Nanobody edits against a DUF427 domain-containing protein

The nanobody covers a patch of strands and adjoining loops, with aromatic, polar and charged side chains, on a DUF427 domain-containing protein from Alphaproteobacteria.

Target sequence: MTEMAADPSSVPIYPAQSDMQPNARRLLVFVRAAGRVRALCEGETGADSQSALLVCELSHSRVYYFPREDVRLDLLVGVAQTSHCPRKGDASYFAFRAADGPVVAWSYEDPIEKAMPLGGYVAFYEDHVTLDIEG

Starting nanobody: QVQLQESGGGLVQPGGSLRLSCAASGTIVRIHLMGWYRQAPGKERELVASIDRFGGTNYAESVEGRFTISRDNVKNTLYLQMNSLKPEDTAMYYCRDLVKNSWGQGTQVTVSS

A model of the two together, with the target as the first chain:
Amino acid sequence: MTEMAADPSSVPIYPAQSDMQPNARRLLVFVRAAGRVRALCEGETGADSQSALLVCELSHSRVYYFPREDVRLDLLVGVAQTSHCPRKGDASYFAFRAADGPVVAWSYEDPIEKAMPLGGYVAFYEDHVTLDIEG
Amino acid sequence: QVQLQESGGGLVQPGGSLRLSCAASGTIVRIHLMGWYRQAPGKERELVASIDRFGGTNYAESVEGRFTISRDNVKNTLYLQMNSLKPEDTAMYYCRDLVKNSWGQGTQVTVSS
């Protein structure tokens, strides 16, 4: 008798080849990146990860999030702006090199429960970053 | 780059309403992180409201409940609906694209009896 039910508060992370899509009951889908992902900003590697997370939203947004330890945080400066997303929580923002520069990245430092897998992860605006996706 | 053009300012009595618009043009395809700022005479420019690409918003405490930021991604236009206006809301209002780090030239809002 298998008595370990799946934890209903757990948020699944699907393997890279998954075709799981968001829907009205599951507004966010988390998928492992297939391989190494790098974020290249003005000739610098701003992030380099084997463990990036692809976050798919119902609006067809697909965004790579990088574990914080794989991000060159020394190149980023936190800025005062925030926002609240009802699906993910409060966002923090980062400028490149100087606080008065353009915003290049964001993070949900303390996301709501259904967005917990992306907590502390960093995503980049493609206006400033080229993504190099292997796999 | 992005060019930002504000409109909709003017003179209004206390308790009145105005809707500001900020039209974005140039090479942008979508609006990522936008904000409305204001600057009253002799004061520092302050953030009033912001909206991210996912629809997440933030408001200064002084305007929460009275102002609503929104956007139209088809028209590439940012809006600020300002209700229950007070004399303290008198300022030059600017829109900003925080990702491109671009500012509009401003539109004056004057609330006076």

Every structure and binding verdict here comes from computation, not measurement. Each variant is made from the current lead, the best design so far, and compared with it. Residues belong to the binder unless marked as the target's.

1. Is the R53Q variant predicted to bind more strongly than the starting design? Result: Yes, stronger. In CDR2, R53 only grazes target S61, V63, W106 and Y125. The shorter, neutral glutamine rests against target Y125 and hydrogen-bonds to it, which may explain the gain. F54 also gains contact with target K88, while S50 loses its bond to the target T82 backbone. R53Q is carried forward.

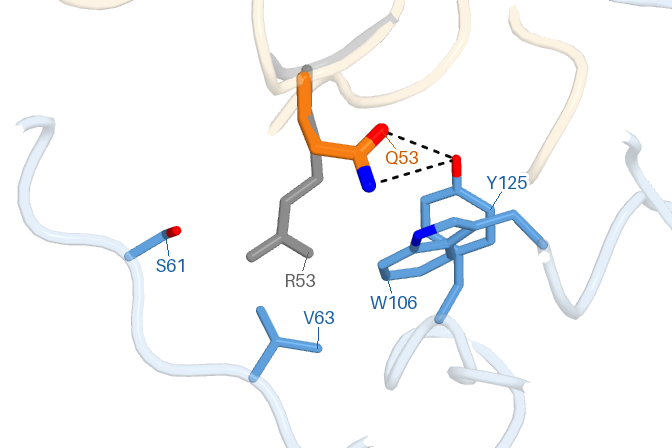
R53Q beside target S61, V63, W106 and Y125, with the old side chain gray, the new one orange and target residues blue. These views use one predicted model apiece and draw its polar contacts as dashes; a bond that most other predictions lack is treated as absent in the text.

2. Is the S50R variant predicted to bind worse than the current lead? Result: Yes, worse. S50 in CDR2 hydrogen-bonds to target Q81. Arginine bonds to both that side chain and its backbone, but L98 loses contact with the same glutamine. The extra bulk may disturb the fit nearby.

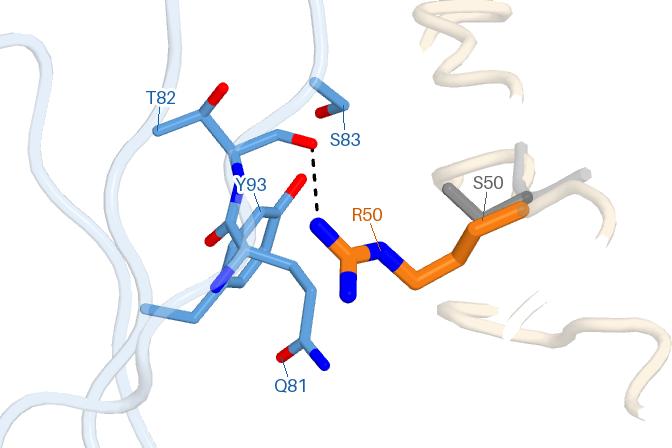
S50R with target Q81, T82, S83 and Y93.

3. Is any binding benefit expected from L33E+Q53L? Result: None, the pair is a large predicted liability. L33 in CDR1 lies against target Y93 and V103, and Q53 bonds to target Y125. The variant cannot be placed reliably. Burying a charge or losing the hydrogen bond could each be responsible.

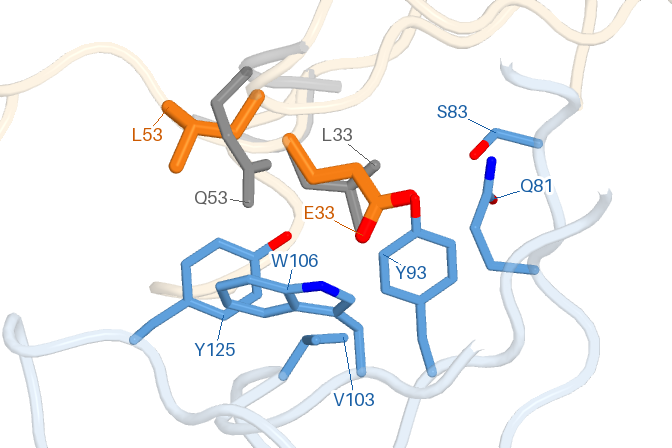
L33E+Q53L laid onto the earlier pose, with target Q81, Y93, V103 and Y125.

4. Is the S50D variant modelled as a stronger binder than the current lead? Result: No, far weaker. Serine hydrogen-bonds to target Q81, whereas aspartate yields no dependable complex. Since arginine also fares worse, this spot may prefer a small, uncharged side chain.

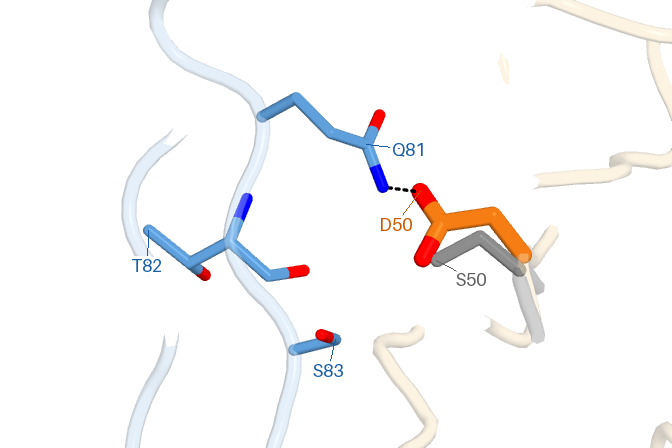
S50D near target Q81, T82 and S83.

5. Is the N58G+L98P variant expected to bind worse? Result: No, better. In CDR2, glycine gives up most of the contact N58 makes with target T82. In CDR3, proline keeps leucine's packing and backbone hydrogen bond with target V103 but leaves target Q81, which L33 and framework Y37 now engage. L33 parts from target V103, and S50 regains the target T82 backbone. Smaller residues may let the interface settle, though neither edit can be credited alone. Both are carried forward.

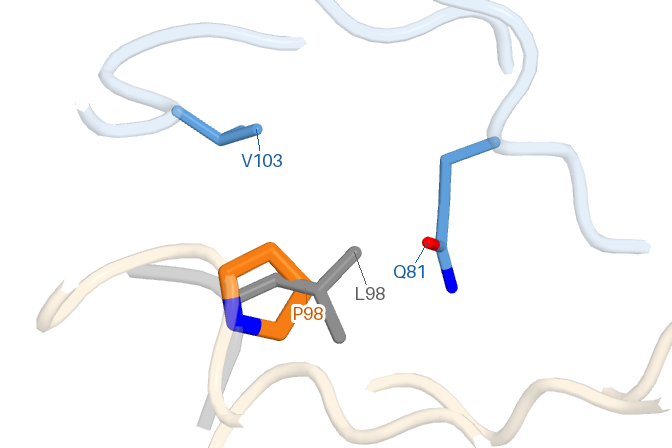
L98P with target Q81 and V103.

6. Is there any predicted binding benefit from L33F+V99N? Result: None, it is a large liability. L33 sits against target Q81 and Y93, while V99 in CDR3 meets target Y125 and D127. With no trustworthy structure for the variant, crowding by phenylalanine and loss of valine's nonpolar surface are only possibilities.

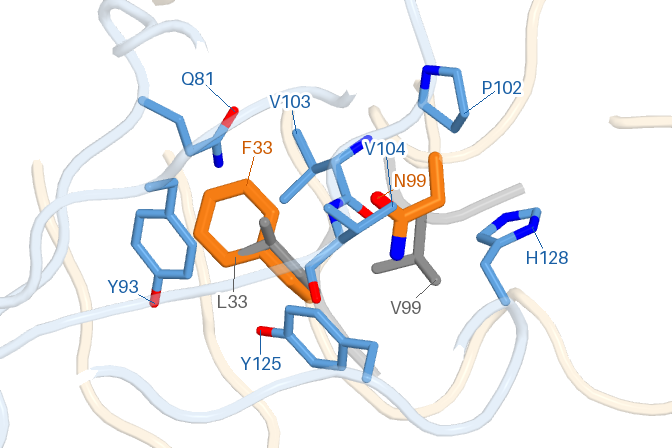
L33F+V99N laid onto the earlier pose, with target Q81, Y93, V103, Y125 and H128.

7. Is the D52E variant predicted to be a stronger binder? Result: No, far weaker. D52 in CDR2 hydrogen-bonds to target S83 and Y93. Glutamate merely brushes them, and neighbouring Q53 loses its hold on target Y125. The charge is unchanged, so the extra carbon probably puts the carboxylate out of position.

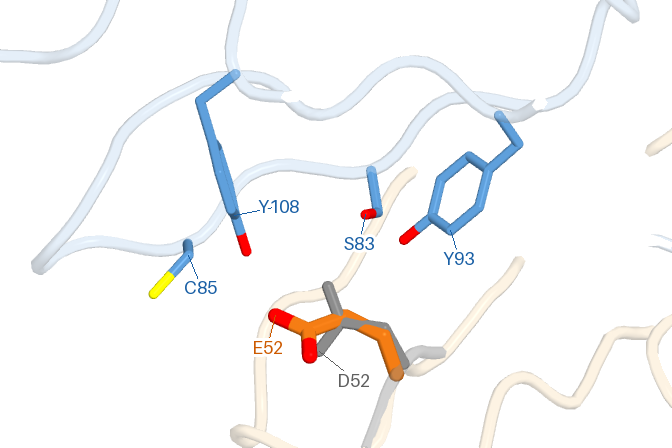
D52E among target S83, C85, Y93 and Y108.

8. Is the T57I variant computed to bind worse than the current lead? Result: No, about the same. Either residue at this CDR2 position forms a backbone-to-backbone hydrogen bond with target H84, which likely explains why the side chain matters little. The current lead keeps T57.

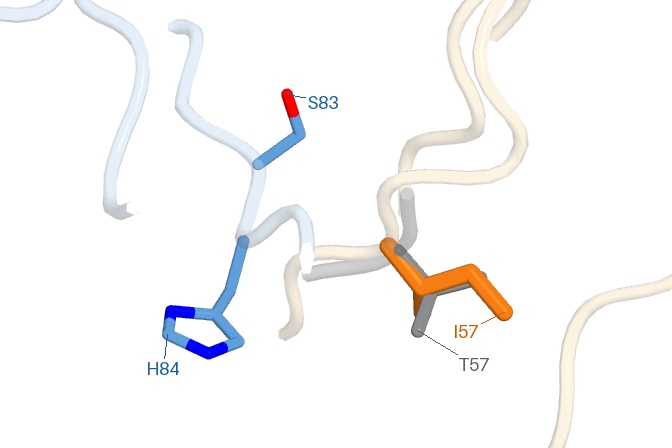
T57I beside target S83 and H84.

9. Does H32N+Q53G bring any predicted binding benefit? Result: None, it is a liability. H32 in CDR1 and Q53 both lean on target Y125. Asparagine hardly reaches that ring, and glycine makes no lasting contact. D52 also loses packing against target S83, and F54 trades target K88 for target V63. Uncovering the tyrosine is a plausible cost, to which either edit could contribute.

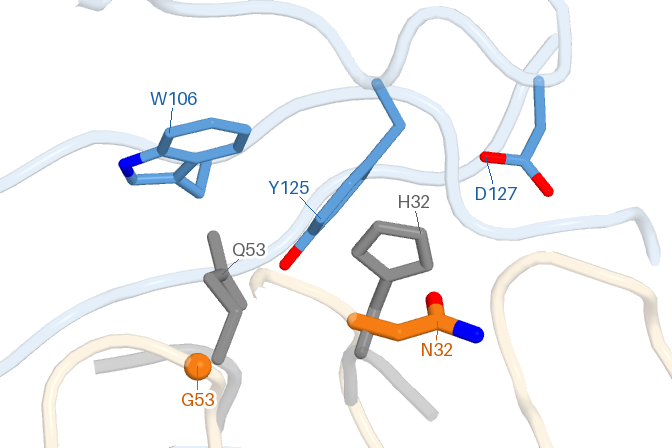
H32N+Q53G with target W106, Y125 and D127.

10. Is the F54E+P98F variant expected to bind more strongly? Result: No, far more weakly. F54 in CDR2 nestles among target E57, K88 and W106. Glutamate gains a salt bridge to target K88 and a hydrogen bond to target Y108, but gives up the ring's packing and brings negative charge near target E57. F98 retains the contacts with target V103 and adds target Q81. Repulsion and lost packing are likely costs, although the edits are not separated.

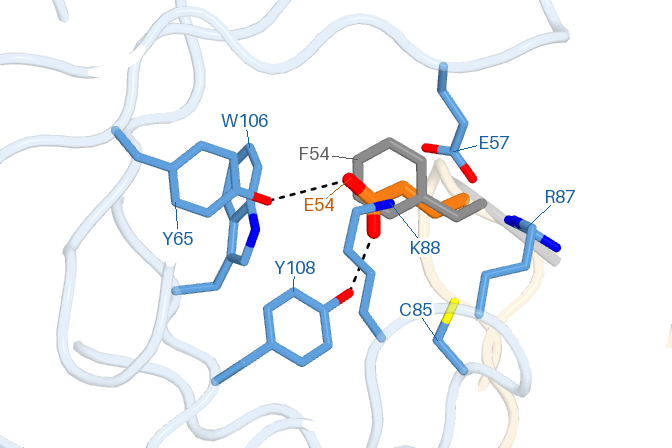
F54E among target E57, R87, K88, W106 and Y108.

11. Is the F54L variant predicted to be worse at binding? Result: Yes, far worse. Leucine only skims target E57, S59, R87 and K88, losing the contact with target W106 and the hydrogen bond from its own backbone to target R87. Hydrophobicity alone seems insufficient where a broad, flat ring fits.

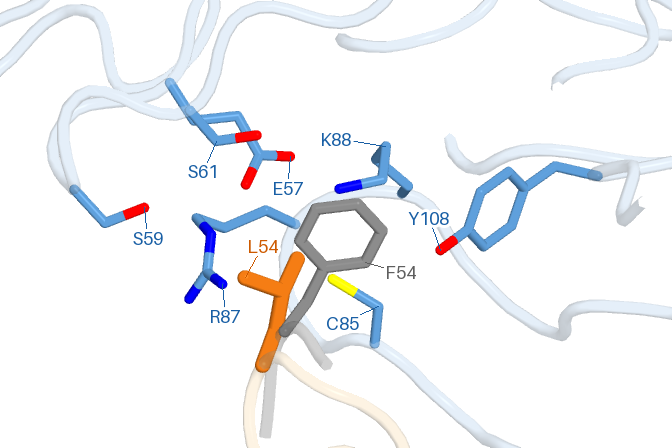
F54L with target E57, S59, R87 and K88.

12. Is any binding benefit computed for L33K+G35L? Result: None, it is a large liability. In CDR1, L33 contacts target Q81 and Y93, and G35 lies just within reach of target Q81. No reliable pose emerges for the variant. Lysine may put charge into a packed spot, or leucine may overfill the space glycine leaves.

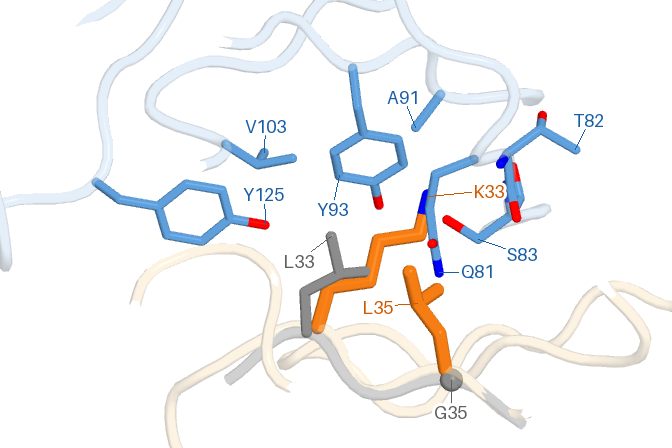
L33K+G35L laid onto the earlier pose, with target Q81, Y93 and V103.

13. Is the G35N variant modelled as a stronger binder than the current lead? Result: No, about equivalent. Asparagine turns glycine's faint contact with target Q81 into a hydrogen bond, but Y37 loses its own bond to that residue. One bond seems simply to replace another, and G35 stays.

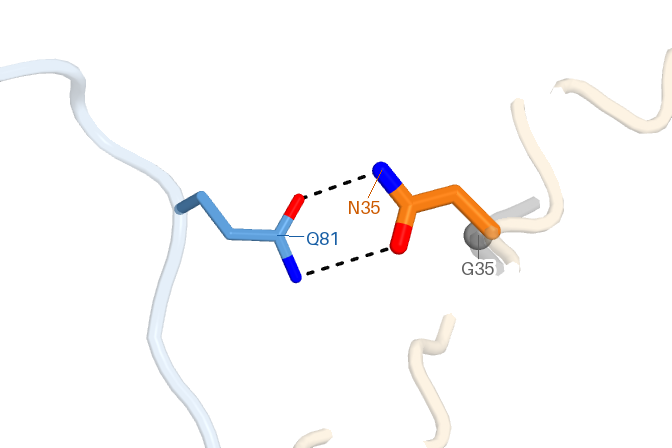
G35N beside target Q81.

14. Is the Q53I variant expected to bind worse? Result: Yes, far worse. Glutamine both touches and hydrogen-bonds to target Y125, while the isoleucine variant has no convincing placement. Losing the bond is probably only part of the cause, since designs with arginine or glycine here still dock. A branched, nonpolar side chain may fit poorly.

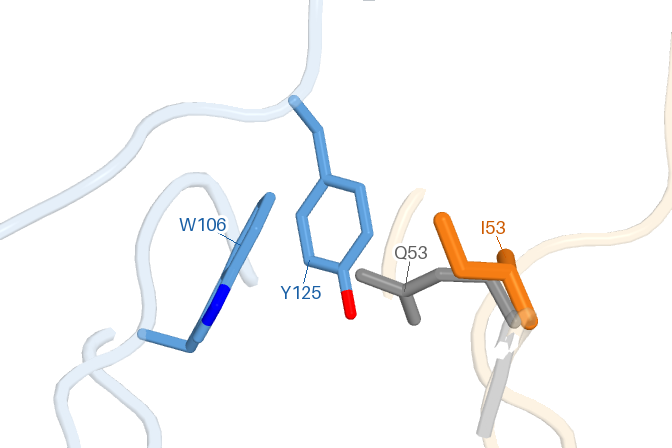
Q53I with target W106 and Y125.

15. Does F54D+G56Y offer any predicted binding benefit? Result: None, it is a large liability. In CDR2, tyrosine replaces glycine's light contacts with packing along target H84, C85 and P86 and a hydrogen bond to target R87. Aspartate, however, loses the F54 contacts and sits near the like-charged target E57. H32 also leaves target Y125, and D52 loses its bond to target Y93. These losses appear to outweigh whatever tyrosine adds.

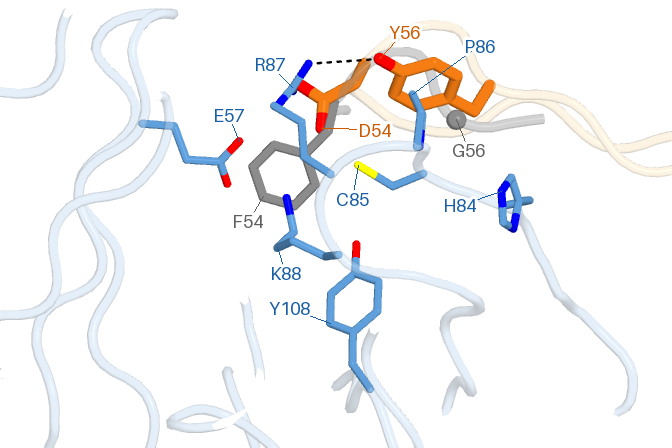
F54D+G56Y with target E57, H84, C85, P86 and R87.

16. Is the P98W variant predicted to bind more strongly? Result: No, more weakly. Tryptophan preserves proline's contacts with target V103 and reaches target Q81. Meanwhile framework L47 loses contact with that glutamine, and D52 loses packing against target S83. A large side chain here may displace other useful contacts.

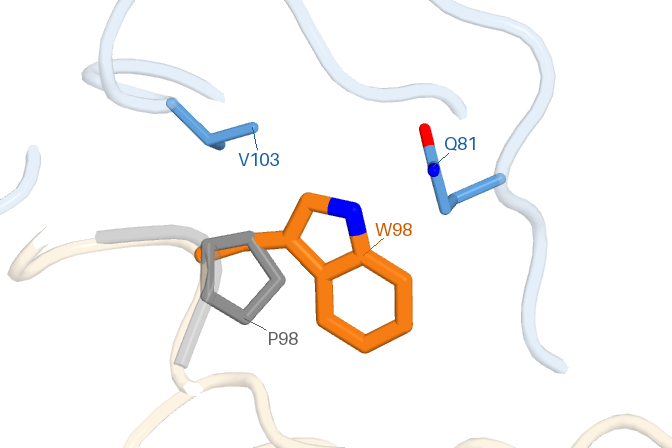
P98W near target Q81 and V103.

17. Is the F54H+N101T variant computed to be worse at binding? Result: Yes, far worse. Histidine keeps the contacts with target R87 and K88 but not the packing against target E57 and W106. In CDR3, threonine still meets target P102 but lacks asparagine's hydrogen bond to the target D100 backbone. H32 gains a bond to target D127, apparently too little to offset the smaller, more polar ring, the lost bond, or both.

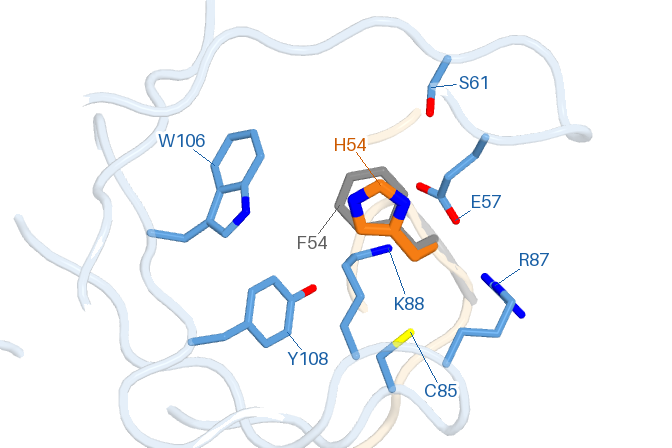
F54H among target E57, R87, K88 and W106.

18. Is any binding benefit expected from I31K? Result: Yes, a large predicted benefit. I31 in CDR1 has no persistent target contact, and lysine scarcely reaches target Y125, so its own contacts do not explain the gain. Next to it, H32 moves from target Y125 to touch and hydrogen-bond with target D127, and the L33 backbone bonds to target Y125. The loop may be seated better. This variant becomes the current lead.

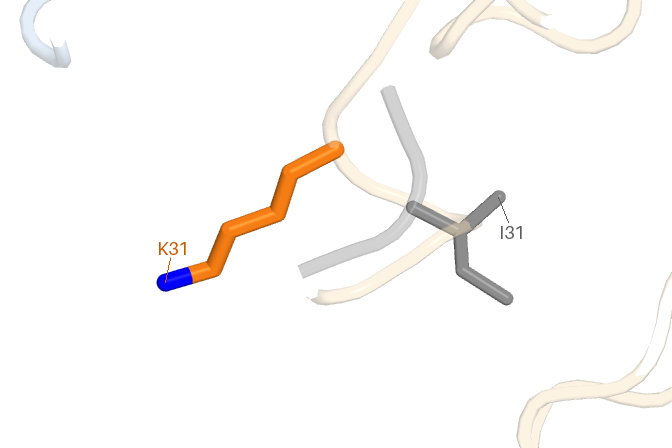
I31K, with the old binder laid onto the new pose.

The best design overall is I31K+R53Q+N58G+L98P. It has a confidently modelled interface and is predicted to bind far better than the starting nanobody.

Final sequence: QVQLQESGGGLVQPGGSLRLSCAASGTIVRKHLMGWYRQAPGKERELVASIDQFGGTGYAESVEGRFTISRDNVKNTLYLQMNSLKPEDTAMYYCRDPVKNSWGQGTQVTVSS

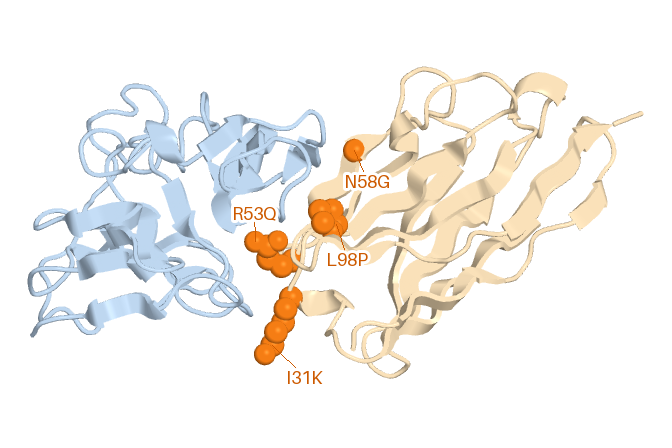
The whole final complex, with the target pale blue, the binder pale orange and side chains that differ from the start as orange spheres.

Against this target, the predictions favor a closely fitted CDR2: a small, neutral S50 at target Q81, a short acidic D52 bonding to target S83 and Y93, a polar Q53 on target Y125, and an aromatic F54 against target K88 and W106. In CDR1 they favor leucine at 33 against target Q81 and Y93, and lysine at 31, with H32 engaging target D127. In CDR3, compact P98, favored together with G58, holds target V103. V99 covers target Y125 and D127, K100 forms a salt bridge with target D127, and N101 bonds to the target D100 backbone.

The predictions tolerate T57I and G35N. They disfavor charge at 50, extra length at 52, branched nonpolar residues at 53, replacing the phenyl ring at 54 and bulky rings at 98. Acids near target E57 and charged or larger residues at 33 also look unfavorable, though these appear only in paired edits. New contacts tend to bring no predicted gain when they displace ones that already fit.